# Nanobody edits against a Eubacteriales winged helix-turn-helix domain-containing protein

Target sequence: MTHHEFAVLAYLARHPGWVFSASQIYEAVWDRDGEHCGTAVASVISQIRRKLTPDTPKGGYIRTVLGSGYKFESVI

Starting nanobody, numbered sequentially rather than by an antibody scheme: QVQLVESGGGLVQAGGSLRLSCAASGSVRSIIVAGWYRQAPGKQREVVATSTSGGSTDYADSVKGRFTISRDNDKNTVDLQMNNLKPEDTADYYCRALILGRSGRADLYWGQGTQVTVSS

Folding the sequences together gives this model.
């Protein structure tokens, strides 16, 4: 697991149920302005999902909240 | 609450083997990600190996082919099998894990460390 993958996962997992936007995640983990960050964050989230729950069709620990961002769910 | 305890460190001759074990105890629902890190005197702590709940593993280039990370979800342990040890593997070895507690919160933990010394 890469540094950014681990950092994004830990950021979400410390606040279960809280929804964070792509720009919030990017700014917290990359420590810079999150303009046009959606592709970078989505790519990292995709890799985390594959590495944690590759056989779970319904999203695993990280859930997308359409129009809002991502959250950590402890029940999978 | 949750504790990580490493074991298996010691003194070994070059070319030898050691097996490190990291046991998670307390209110553990699952180990989401675990890894082994090491720090030689005067150097920065570096990642050695990582293991995810989905079975993905990653290794530092310097240890590939010699070290193997494995996990036992029934015992809540994460082990590092170290073969063909070299003097440059001498370091303090630390377990790190993102652990989902029974409360539904996940937190990061470090073990206290175990020393590995490889003599020529």

Every structure and outcome here was predicted by computer, with nothing measured in the laboratory.

## S30D/T50I

With S30D/T50I, predicted affinity rose, and the variant became the current lead. In CDR1, S30 had only grazed target Y61, whereas D30 hydrogen-bonded to it, a natural pairing of carboxylate and tyrosine. In CDR2, I50 gave up threonine's hydrogen bond to the backbone of target M1. Binder L100 also gained packing against target Y61 and F72, and binder R105 against target R14. The new bond plausibly helped, although neither edit was tested alone.

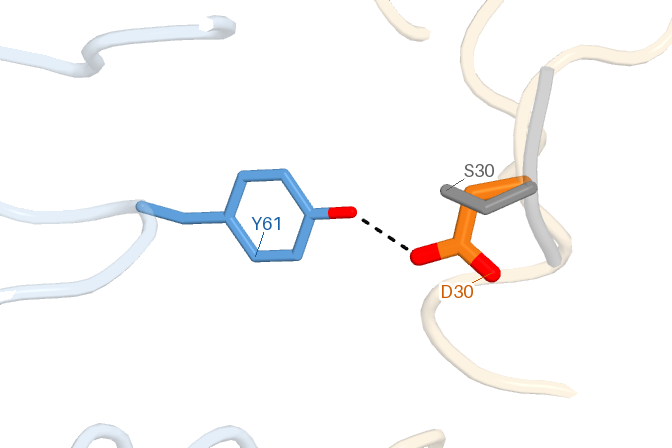
S30D beside target Y61, with the old side chain in gray, the new one in orange and target residues in blue. The close-ups each come from a single predicted structure, whose polar contacts are dashed; some don't hold up in repeat predictions, and the text doesn't count them.

## R29Q/A106G

The calculation favored R29Q/A106G, and both edits were carried forward. R29 in CDR1 had brushed target S74, while Q29 made no lasting contact. In CDR3, G106 kept alanine's backbone hydrogen bond with target A13 and added one with R14. Binder L98 also settled against target A13. Losing the methyl group may have let the loop approach this helix more closely, but the edits' contributions could not be separated.

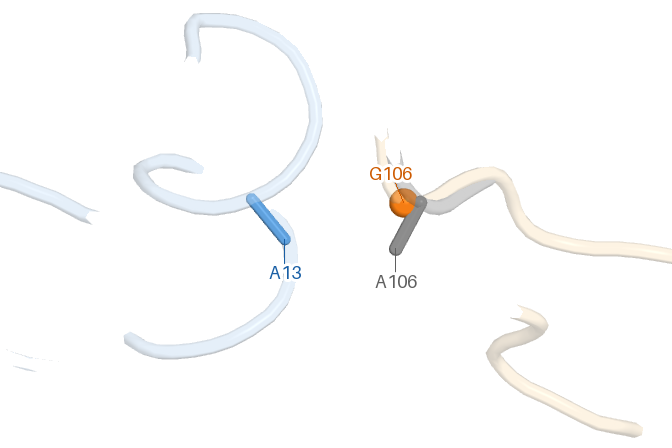
A106G next to target A13.

## G54L/G104Y

Predicted binding was much weaker for G54L/G104Y. G54 in CDR2 had formed backbone hydrogen bonds with target K51 and L52, whereas L54 rested against target T53. Binder T52 and S53 lost their bonds to the target backbone too. In CDR3, Y104 packed against target S74, which glycine had scarcely reached. The broken CDR2 network seemed the likelier cause.

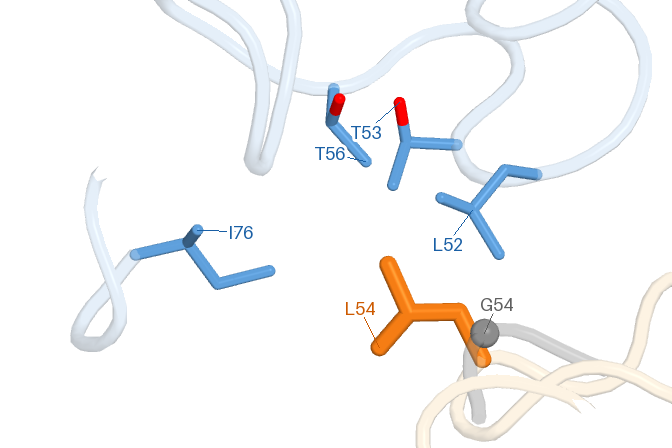
G54L near target L52 and T53, with the old binder laid onto the new pose.

## L100N/G106V

L100N/G106V, both in CDR3, made predicted affinity fall sharply. L100 had lain against target Y61, F72 and S74. The polar N100 hydrogen-bonded to the S74 backbone but left both aromatic rings. V106 packed against target A13 and F72 in place of glycine's backbone bonds, and binder R105 lost target R14 and P16. Either the lost hydrophobic cover or the lost bonds could have been costly.

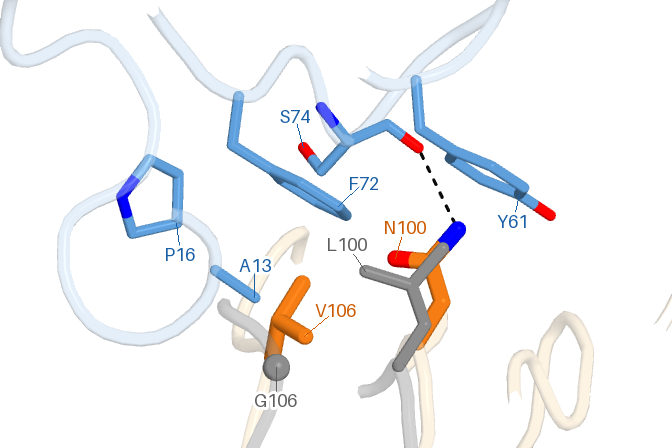
L100N/G106V among target A13, Y61, F72 and S74.

## G54D/D107N

The calculation strongly disfavored G54D/D107N. D54 touched target K51, L52 and P54 but lacked glycine's backbone bonds, and binder S53 lost its bond to target L52. CDR3 position 107 only skimmed target R14 as either residue. Even an acid beside the target's lysine apparently could not replace backbone pairing.

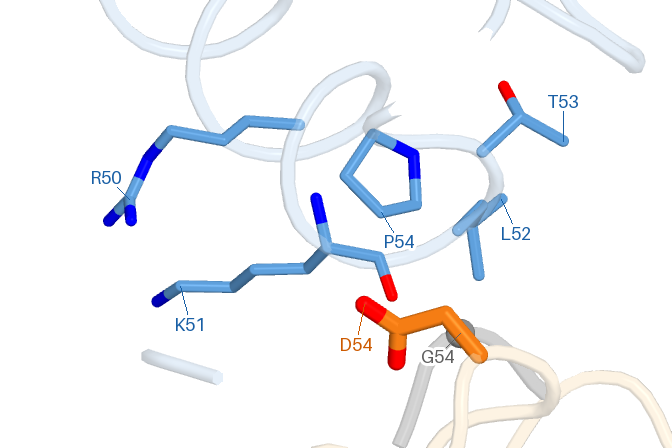
G54D beside target K51, L52 and P54.

## G54M

G54M alone caused a large fall in predicted affinity. Methionine made only glancing contact with target L52, and both of glycine's backbone bonds vanished. So did the bonds from binder S53 to target L52 and from binder D58 to target M1. This isolated position 54 and suggested that the loop needed glycine's small size or unusual backbone freedom to fit the end of the target helix.

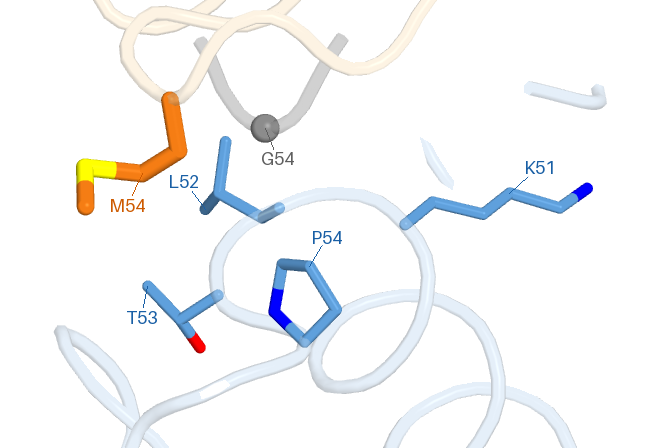
G54M near target K51, L52, T53 and P54.

## T52Y/S53T

For the CDR2 pair T52Y/S53T, predicted binding was weaker. Y52 retained packing against target K51 and L52 and reached M1, but its hydrogen bond went to the backbone of M1 instead of K51. T53 lost serine's bond to the backbone of target L52. Both residues still carried hydroxyl groups, so exact placement probably mattered.

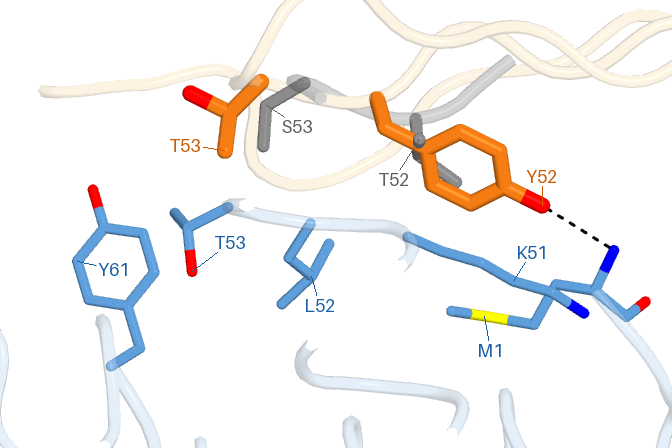
T52Y/S53T with target M1, K51, L52 and Y61.

## R105M/L108F

Predicted affinity fell with R105M/L108F in CDR3. M105 lay against target R14 and P16, and F108 against target F6 and A10, just as their predecessors had. Nearby, however, binder R96 lost target F6, and binder L98 lost target A10 and A13. The larger ring may have disturbed its neighbors, and a new salt bridge between binder D107 and target R14 evidently did not compensate.

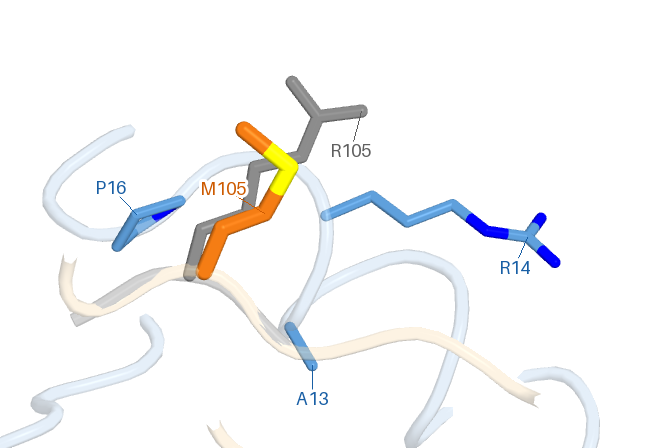
R105M near target A13, R14 and P16.

## L98I

The single CDR3 edit L98I was disfavored by the calculation. Leucine had covered target L9, A10 and A13, while isoleucine shifted to F6, L9 and A10. Binder S53 and G106 lost their bonds to target L52 and R14, respectively, although other polar contacts formed. Because the two side chains are similarly hydrophobic, isoleucine's branch close to the backbone probably fitted this helix face less well.

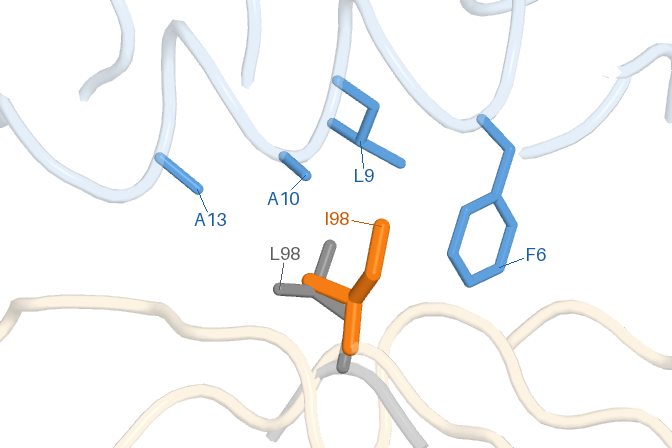
L98I against target F6, L9, A10 and A13.

## I32L

I32L gave stronger predicted binding and became the current lead. In CDR1, isoleucine had touched target L52, Y61 and F72, and leucine kept only the two aromatic partners. Binder Q29 gained a bond to the backbone of target S74, and binder T52 reached target M1, while several other packing contacts disappeared. The contacts did not clearly explain the gain, though leucine may have sat more comfortably against the rings.

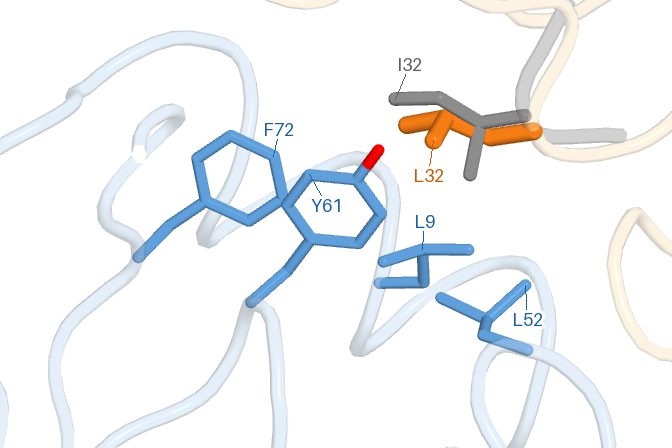
I32L among target L9, L52, Y61 and F72.

## L32R/G54R

Predicted affinity dropped steeply with L32R/G54R. No reliable binding arrangement emerged, so new contacts could not be assigned. Long, charged side chains had replaced both the leucine against target Y61 and F72 and the glycine paired with the target backbone. Given G54M, losing that glycine might have been enough by itself.

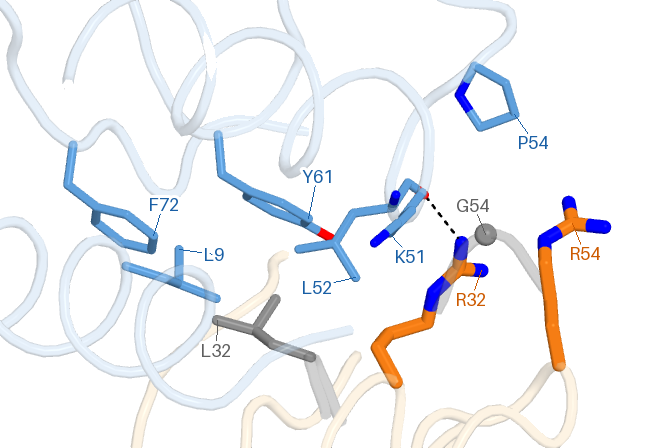
L32R/G54R with target K51, L52, Y61 and F72.

## L32F/S56K

L32F/S56K was predicted to bind more weakly than the current lead. F32 kept target Y61 and F72 and added L9 and L52, so broader contact did not ensure a better result. In CDR2, K56 packed against target K51 as serine had, bringing two positive charges together. Crowding by the ring and charge repulsion were both possible explanations.

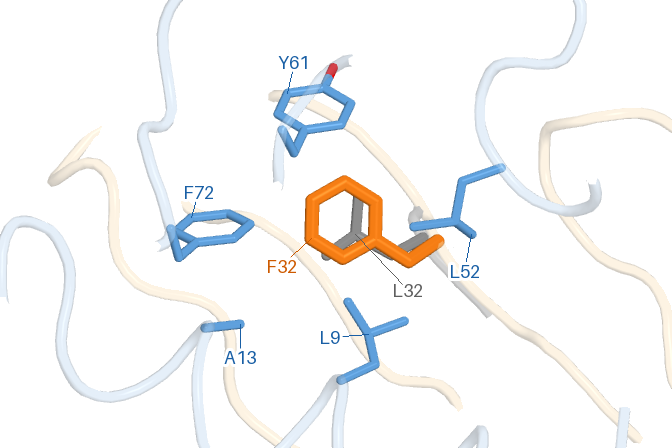
L32F among target L9, L52, Y61 and F72.

## V33Y/G106W

V33Y/G106W was heavily disfavored by the calculation, and the modelled complex was too uncertain for its contacts to be read. Previously, V33 in CDR1 had packed against target M1 and F6, and G106 had bonded to the backbone of target A13. One or both sites probably lacked room for a large aromatic group.

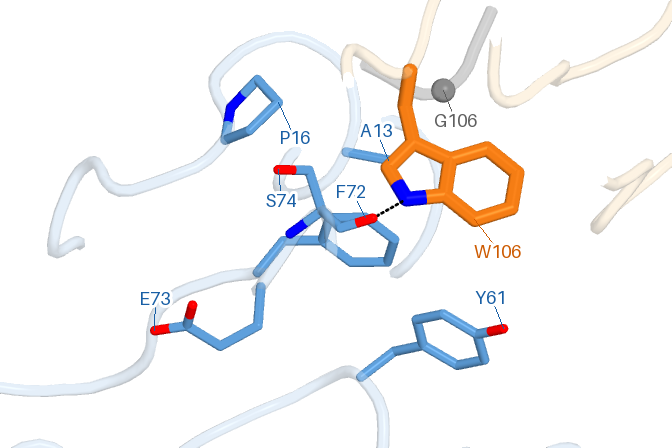
G106W near target A13, P16, Y61 and F72.

## T52A/S53N

Predicted affinity declined with T52A/S53N. A52 still touched target K51 but, lacking a hydroxyl, made no bond to its backbone, and it also lost target M1. N53 merely brushed target K51 and L52, without serine's hydrogen bond. Removing two polar anchors from CDR2 offered a likely explanation.

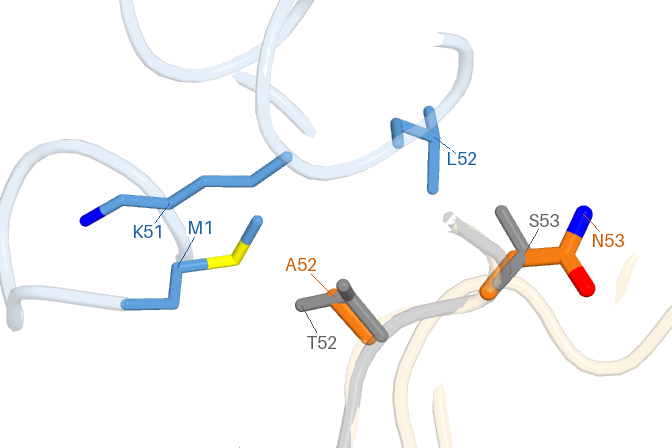
T52A/S53N beside target M1, K51 and L52.

## G106T/L108M

With G106T/L108M, predicted binding was far weaker. M108 preserved leucine's contact with target F6. T106 packed against target A13 instead of bonding to its backbone, and binder R105 again lost target R14 and P16. The resemblance to the G106V variant suggested that a branched side chain held the loop away from the helix, although both variants carried a second edit.

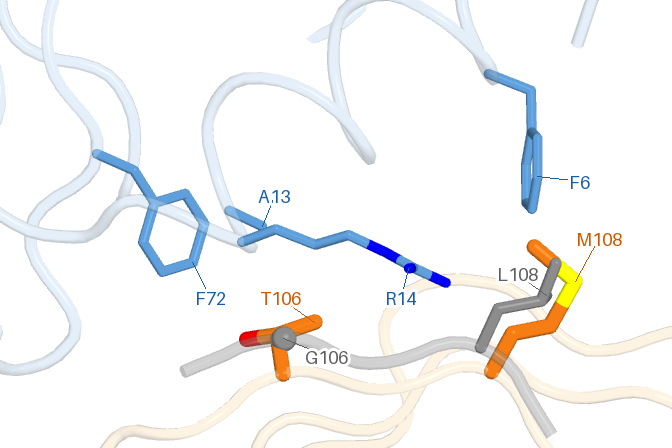
G106T/L108M with target F6, A13, R14 and F72.

## V33I/S53N

The calculation disfavored V33I/S53N. I33 kept target M1 but traded F6 for L9. N53 again failed to reproduce serine's bond to the backbone of target L52. That recurring loss pointed toward position 53, without clearing the larger residue at 33.

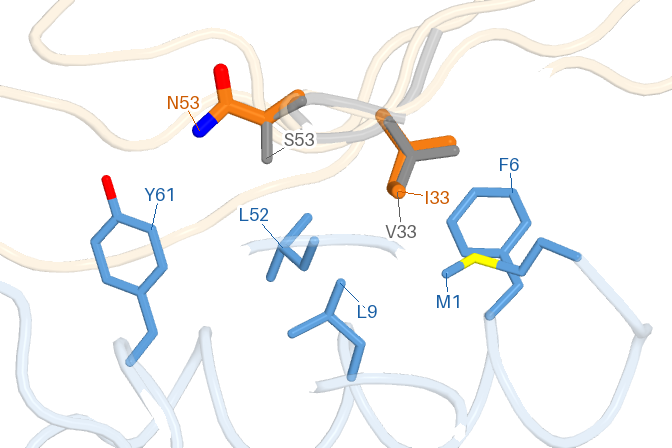
V33I/S53N among target M1, F6, L9, L52 and Y61.

## The resulting design and the target's preferences

The best design overall combined R29Q/S30D/I32L/T50I/A106G. Its predicted binding was much stronger than that of the starting nanobody, and its interface was modelled with confidence.

Final sequence: QVQLVESGGGLVQAGGSLRLSCAASGSVQDILVAGWYRQAPGKQREVVAISTSGGSTDYADSVKGRFTISRDNDKNTVDLQMNNLKPEDTADYYCRALILGRSGRGDLYWGQGTQVTVSS

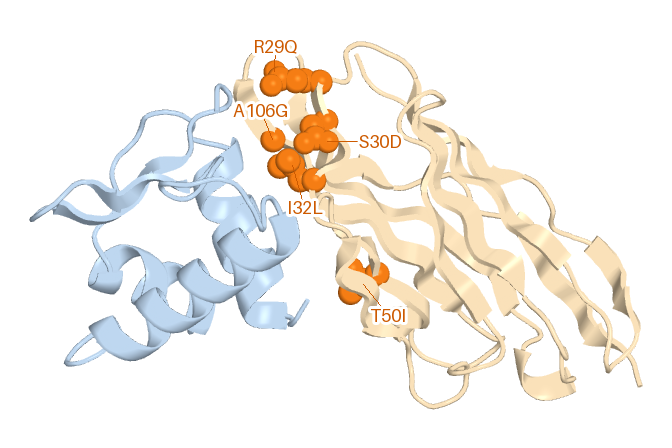
The whole final complex, with the target in pale blue, the binder in pale orange and side chains that differ from the start as orange spheres.

The predictions favor a binder that pairs closely with the target's backbone at two places. At target K51 and L52, they favor the short hydroxyl side chains of binder T52 and S53, followed by G54, with binder D58 bonding to target M1. At target A13, they favor binder G106, which appears to leave room for a backbone hydrogen bond.

For the hydrophobic surface, the predictions favor medium-sized aliphatic residues. Binder L32 and L100 cover target Y61 and F72, binder L98 covers target F6, L9 and A10, and binder V33 and L108 also meet target F6. Binder D30 adds a hydrogen bond to target Y61, and binder R105 rests against target R14 and P16.

The predictions argue most clearly against a side chain at binder position 54 and against isoleucine in place of leucine at 32 or 98. Paired edits also suggest avoiding branched or bulky residues at 106, replacements for T52 or S53, a polar residue at 100, and aromatic rings at 32, 33 or 108.